Researcher: The target is the putative pre-16S rRNA nuclease from Bifidobacterium.

Target sequence: MVWLGVDLGDARVGLALSDPELTLAHPAGNVRVYGDSFQALDEVIDVIEDESVEHVVIGLPLMLDGTEGKSAKKARRWASNLTTRIQRLIDDGEIALDRVPRVTLLDERLTTVSAHRQLQEAQISGRKHRPIVDQQSAVVILQSALDGRG

Starting minibinder: MSKEAKKFFKFEKKKFEIKRKAKIKEIKNDKSLSKKEKEKKLKYYEDLTDELNEFEKEALEEQ

In silico complex, binder last:
């Protein structure tokens, strides 16, 4: 089956999927976030069901010194909510999955995503939250996990 | 799209294409695959190029 990469942005959730042989990550779209992100969770869960995703890799945007800011805490909370929501859907018979996929958080500091985010955070322009960057970040996150599997 | 975002996209797209082309070469050289199996696998990786091209066009149109 395939793996799913997730980049949690403020306005959008960027998505990537692996090939079936778990060697190559590719862009898989994005989901808009409206306020509290439960709507985005359900759309991501639809992708998980449709693609029979067995492993979800979520970027963990730690600060450079390794501490957790707001974004890293959001990523951990989102991962927990995803797991809990999928389990409830399975228990209620509302999803075609036998079990909750494995969910892991990947330290973004070991990828090119971290360097790019530092440059974006230095800019105040409203153009810094673009869909292509969110999806491409998800690809980098997923590819890093695929490259590291043993 | 900012100059840094374009640079990030180009760099990662180049890495993606290198891996995709390496996979295509691997499939073409795989003697354990039938002609039909090769054709199906090659189509999958060829279609990923079309998806990436459409993604790039959409991103350039969003300003």
């Amino acid at each position: 089956m395939v793996w799913l990469g997730v980049d949690l942005g403020d306005a959008r959730v960027g998505l990537a999927l692996s090939d079936p042989e778990l060697t190559l990550a590719h862009p898989a779209g994005n989901v808009r976030v409206y306020g509290d992100s439960f709507q985005a969770l359900d759309e991501v869960i639809d992708v998980i069901e449709d693609e029979s995703v067995e492993h979800v890799v979520i970027g963990l945007p730690l600060m450079l010194d390794g501490t957790e800011g707001k974004s890293a805490k959001k990523a951990r909370r989102w991962a927990s909510n995803l797991t809990t929501r999928i389990q409830r859907l399975i228990d209620d018979g509302e999803i075609a999955l036998d079990r909750v996929p494995r969910v892991t958080l990947l330290d973004e500091r070991l990828t090119t995503v971290s360097a790019h985010r530092q440059l974006q955070e230095a800019q105040i322009s409203g153009r810094k939250h673009r869909p292509i960057v969110d999806q491409q970040s998800a690809v980098v996150i997923l590819q890093s996990a695929l490259d590291g599997r043993g | 799209m900012s100059k840094e975002a374009k640079k990030f996209f180009k760099f990662e797209k180049k890495k993606f294409e290198i891996k995709r082309k390496a996979k295509i070469k691997e499939i073409k050289n795989d003697k354990s695959l039938s002609k039909k199996e090769k054709e199906k696998k090659l189509k999958y990786y060829e279609d990923l190029t079309d998806e990436l091209n459409e993604f790039e066009k959409e991103a350039l149109e969003e300003q």

Modeller: Every structure and effect described here comes from computer prediction rather than measurement.

Researcher: Tell me if E to I at binder position 62, which rests against target P131, compromises binding.

Modeller: No, predicted binding is intact. I62 only grazes target I132, while binder S2 gains a hydrogen bond to target Q123. The starting design remains the baseline, which changes only when a candidate improves on it.

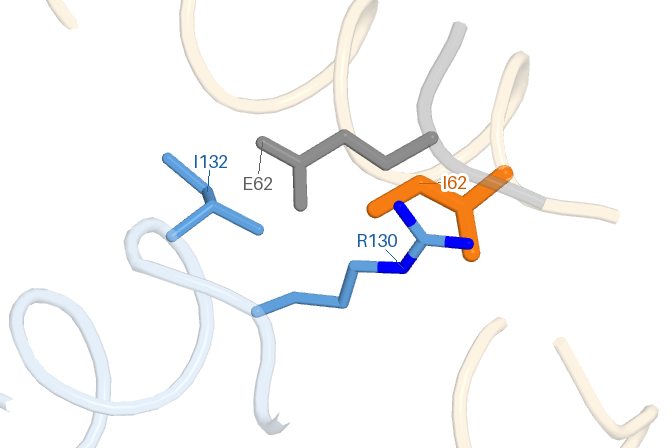
E to I at position 62 near target R130 and I132, with the old binder overlaid on the new pose (old side chain gray, new orange, target residues blue). In every panel, a dashed line is a polar contact in that particular model; a bond that most other predictions lack is treated as absent in the text.

Researcher: Binder F9 touches target I132 and Q136, and R20 touches target L24. Would you estimate that F to W at position 9 with R to V at position 20 strengthens, weakens or preserves binding?

Modeller: Preserves it, by this estimate. W9 keeps the same partners, V20 hardly reaches L24, and binder E4 leaves target L119. Neither edit is kept.

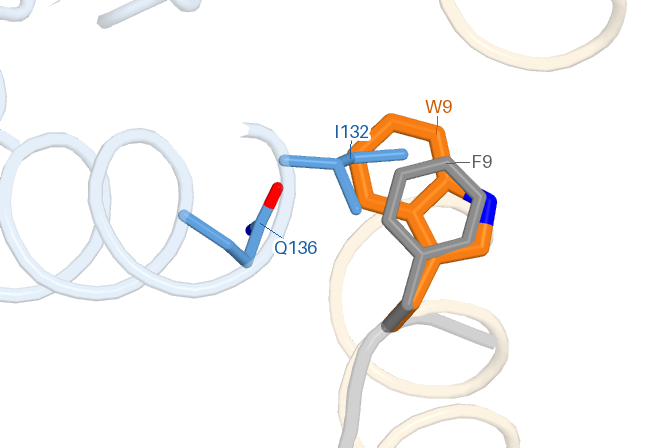
F to W at position 9, beside target I132 and Q136.

Researcher: Binder E51 just brushes target H26. Does E to Y at position 51 weaken binding?

Modeller: No, predicted binding looks unaffected, so E51 stays. The tyrosine lies against H26, but binder F8 and E12 lose contacts with target T112, and F9 with target Q136, perhaps offsetting the gain.

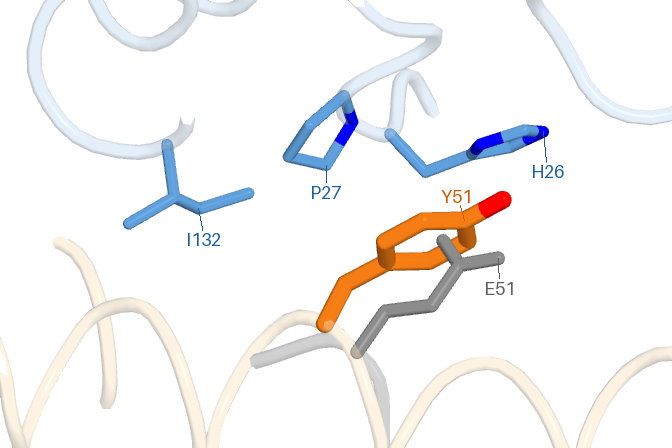
E to Y at position 51 near target H26, P27 and I132, with the old binder overlaid.

Researcher: Tell me if Y to F at position 44, which sits against target D19 and P20, compromises binding.

Modeller: No, modelled binding is intact. Phenylalanine keeps both contacts, suggesting the hydroxyl is dispensable. The baseline stands.

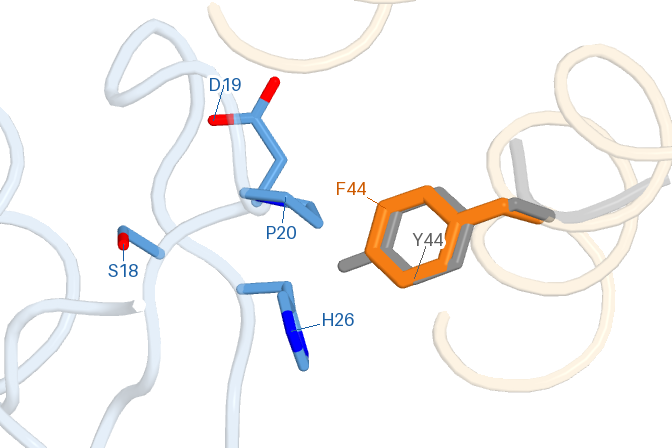
Y to F at position 44, beside target D19 and P20.

Researcher: Binder F8 touches target T112, V113, H116, Q136 and V140, while D47 has no steady partner. What is your estimate for F to W at position 8 with D to N at position 47?

Modeller: Binding strengthens, by this estimate, and both edits enter the baseline. W8 trades V140 for target S137 and hydrogen-bonds to T112, while binder E62 gains a backbone hydrogen bond with target R130. Tryptophan's larger ring and NH donor are the likelier cause, since N47 makes no steady contact, but neither edit appears alone.

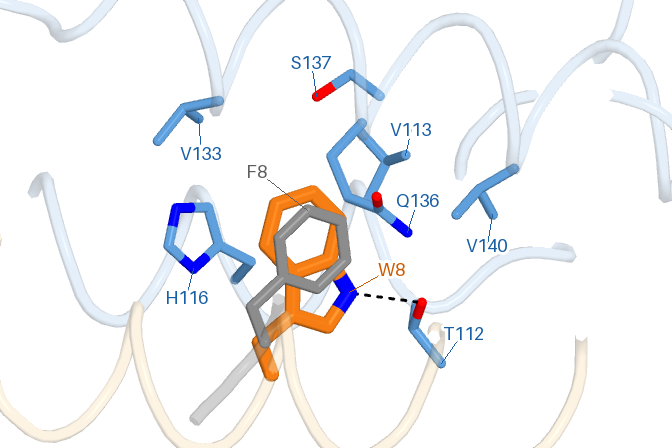
F to W at position 8, among target T112, V113, H116, Q136 and S137.

Researcher: Binder Y45 hydrogen-bonds to target D19 and touches L24; binder F55 meets target P27, I132 and Q135. Does Y to K at position 45 with F to W at position 55 weaken binding?

Modeller: Yes, it is predicted to, and both are dropped. No reliable pose emerges. Losing the tyrosine's contacts or crowding position 55 could each be responsible.

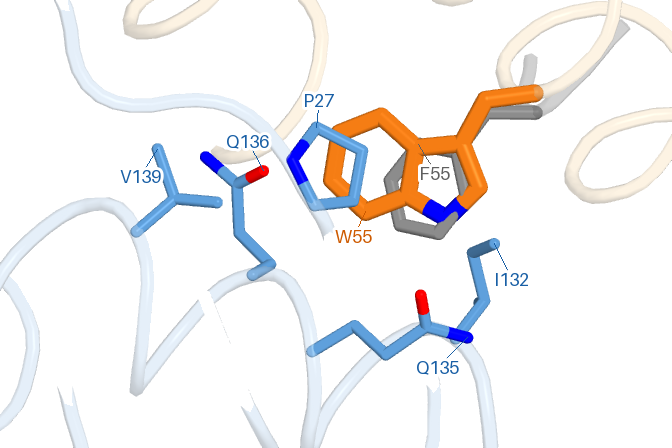
F to W at position 55, near target P27, I132 and Q135.

Researcher: Binder E12 hydrogen-bonds to target T112 and touches V140; binder K23 forms a salt bridge with target E21. Tell me if E to D at position 12 with K to M at position 23 compromises binding.

Modeller: Yes, predicted binding is severely compromised, so neither is kept. The binder's placement is uncertain. Aspartate may be too short to reach T112, and methionine cannot form the salt bridge.

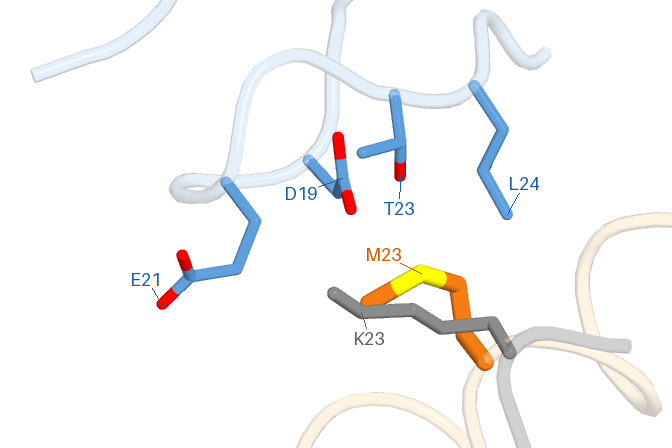
K to M at position 23, near target E21, T23 and L24.

Researcher: Binder K28 has no lasting target contact. Do you expect K to E at position 28 to strengthen, weaken or preserve binding?

Modeller: Preserve it, by this estimate. E28 also has no steady partner, probably explaining why reversing the charge is tolerated. Binder E12 picks up target Q136, but the baseline stands.

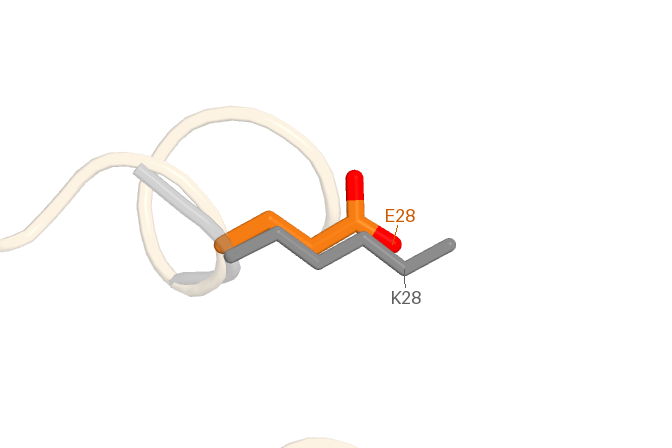
K to E at position 28, with no target residue close enough to draw.

Researcher: Binder L48 leans on target H26, and E12 contacts target T112 and V140. Does E to N at position 12 with L to F at position 48 weaken binding?

Modeller: Yes, greatly, in the prediction, and both are discarded. Without a dependable pose, I can only suggest that asparagine lacks the necessary reach or charge, or that phenylalanine crowds H26.

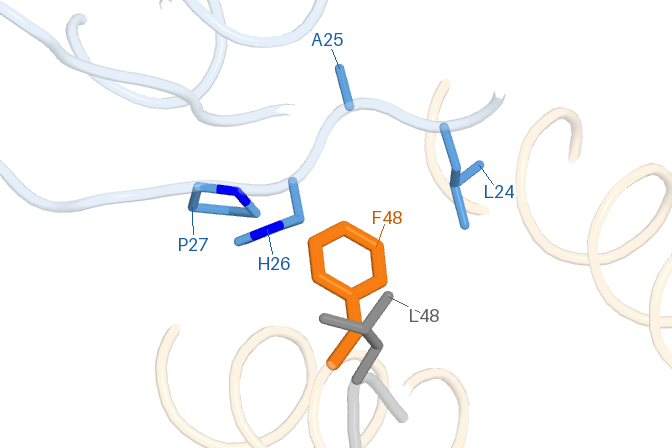
L to F at position 48 near target L24 and H26, overlaid on the earlier pose.

Researcher: Binder E51 still only skims target H26. Tell me if E to Y at position 51 compromises binding now that the baseline carries W8 and N47.

Modeller: No, computed binding is intact. Y51 meets target H26 and P27 and hydrogen-bonds to the backbone of P27 and A28, while binder E4 loses target L119. The extra contacts bring no clear benefit, so the edit is left out.

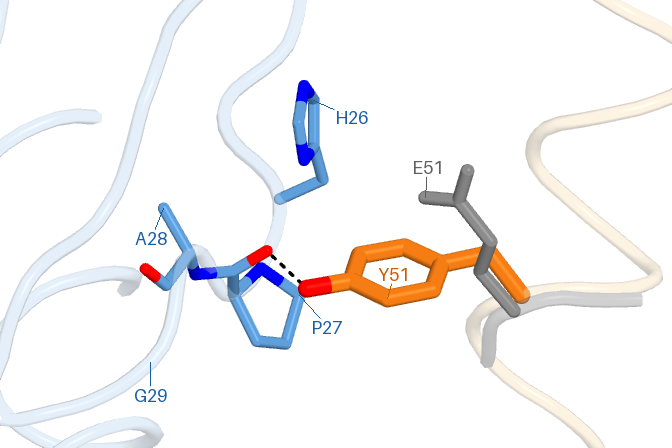
E to Y at position 51, beside target H26, P27 and A28.

Researcher: Binder K23 pairs with target E21, and A59 touches target I132. What is your best estimate for K to M at position 23 with A to K at position 59?

Modeller: Binding weakens, by this estimate, and neither is kept. M23 touches target E21 and T23 without a salt bridge, while K59 still meets I132. The lost charge pair is a plausible cause, though K59 may contribute.

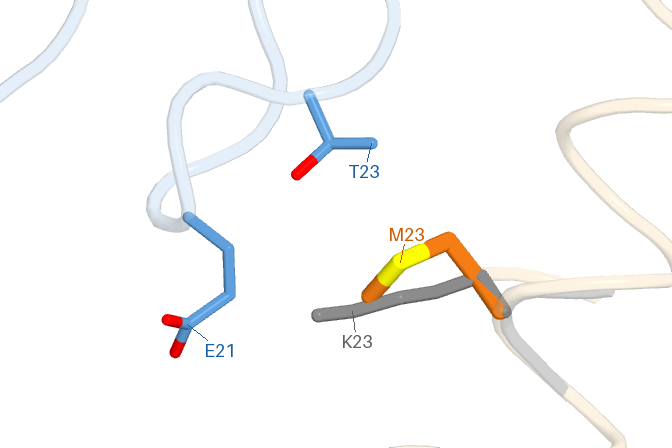
K to M at position 23, beside target E21 and T23.

Researcher: Binder A5 scarcely reaches target H116. Does A to T at position 5 weaken binding?

Modeller: No, it strengthens predicted binding and joins the baseline. T5 rests against H116 and hydrogen-bonds to it and to target Q120, which also gains a bond from binder S2. A small side chain with a hydroxyl seems to suit this polar patch.

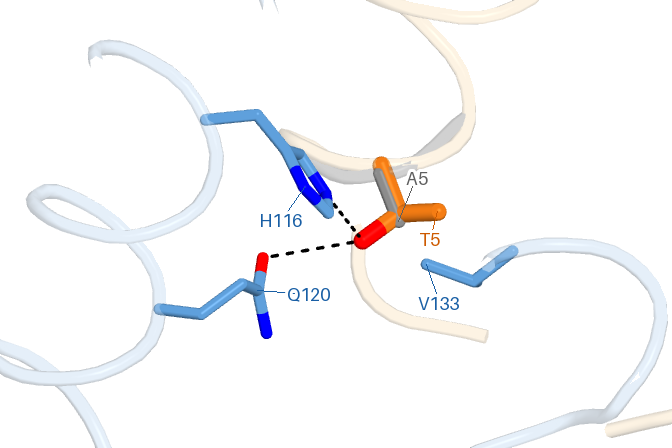
A to T at position 5, beside target H116 and Q120.

Researcher: Tell me if Y to R at position 45, replacing the ring that contacts target D19 and L24, compromises binding.

Modeller: Yes, modelled binding is badly compromised, so Y45 stays. There is no trustworthy pose. Arginine could in principle pair with D19, but positive charge apparently cannot replace tyrosine's ring and hydroxyl, consistent with the earlier lysine candidate.

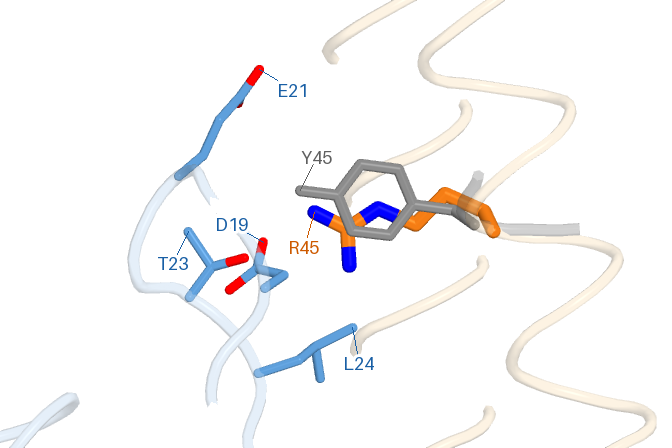
Y to R at position 45 near target D19 and L24, overlaid on the earlier pose.

Researcher: Binder K41 forms a salt bridge with target E21. Could you estimate whether K to H at position 41 strengthens, weakens or preserves binding?

Modeller: Weakens it sharply, by this estimate, so K41 stays. The pose is unresolved, but histidine, shorter and mostly neutral, probably cannot sustain the bridge.

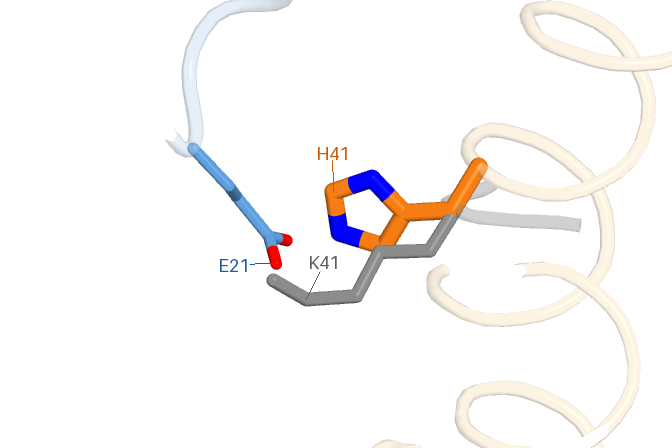
K to H at position 41, near target E21.

Researcher: Binder E12 contacts target T112, Q136 and V140, while E62 grazes target R130. Does E to F at position 12 with E to N at position 62 weaken binding?

Modeller: Yes, the predicted loss is large, and both are rejected. The binder shifts: F12 meets target V139, and N62 has no steady partner. Binder S2 loses target Q120, T5 loses target H116, and binder E26 approaches the like-charged target E21. Replacing a hydrogen-bonding glutamate with a bulky ring may drive the shift.

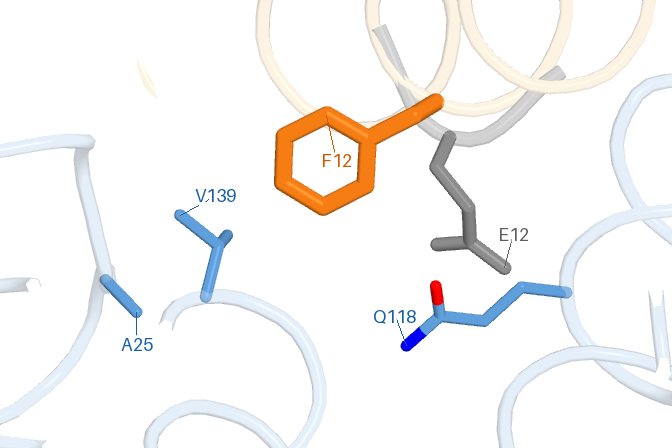
E to F at position 12 near target A25, Q118 and V139, with the old binder overlaid.

Researcher: Tell me if R to H at position 20, which lies against target L24, compromises binding.

Modeller: It doesn't; predicted binding strengthens, and H20 enters the baseline. It keeps the L24 contact, and binder L48 now reaches L24 too. A compact ring may fit this leucine better than long arginine or the small valine seen earlier.

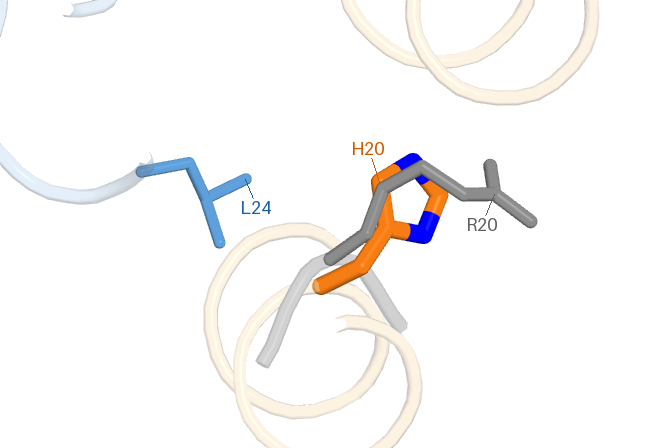
R to H at position 20, beside target L24.

Researcher: Binder L52 rests on target P27, and E62 now brushes target I132. What is your estimate for L to V at position 52 with E to I at position 62?

Modeller: Binding strengthens, by this estimate, and both are kept. V52 only skims target H26 and P27, and I62 has no steady partner, so the contacts don't explain the gain.

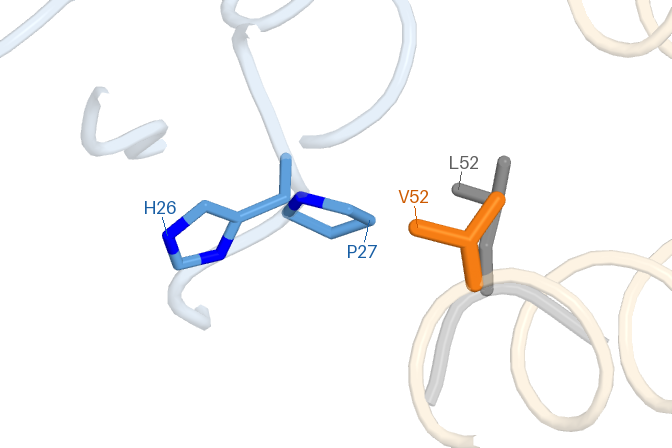
L to V at position 52, near target H26 and P27.

Researcher: Which design is best overall?

Modeller: The one carrying T5, W8, H20, N47, V52 and I62. It has a confidently modelled interface and is predicted to bind far better than the start.

Final sequence: MSKETKKWFKFEKKKFEIKHKAKIKEIKNDKSLSKKEKEKKLKYYENLTDEVNEFEKEALEIQ

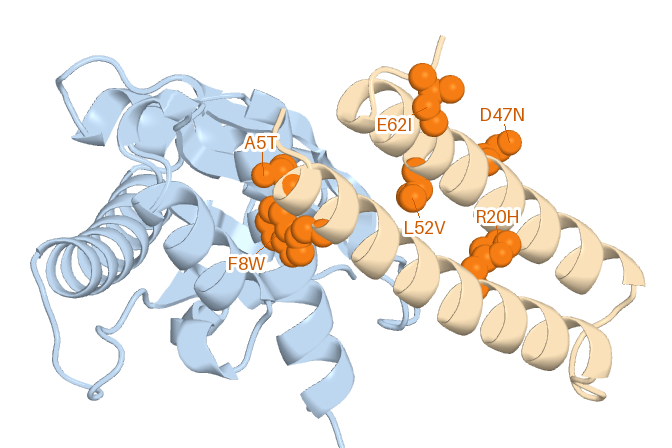
The final complex, with the target pale blue, the binder pale orange and side chains that differ from the start as orange spheres.

Researcher: What does this target want from a binder?

Modeller: On the binder's first helix, the predictions favor a small hydrogen-bonding residue at 5 for target H116 and Q120, a large aromatic at 8, probably tryptophan, by target T112, and histidine at 20 against target L24. They also favor glutamate at 12, although every replacement there came with another edit.

For the target's acidic loop, they favor lysine at 41, and probably 23, to pair with E21, and tyrosine at 45 for D19. Binder F9, Y44, L48 and F55 supply further packing, and K19 pairs with target D147.

The predictions argue against giving up the salt bridges to E21, trading the ring at 45 for a positive charge, or replacing E12. Binder positions 28, 44, 51 and 62 tolerate the single edits tried, and adding contacts does not by itself ensure stronger predicted binding.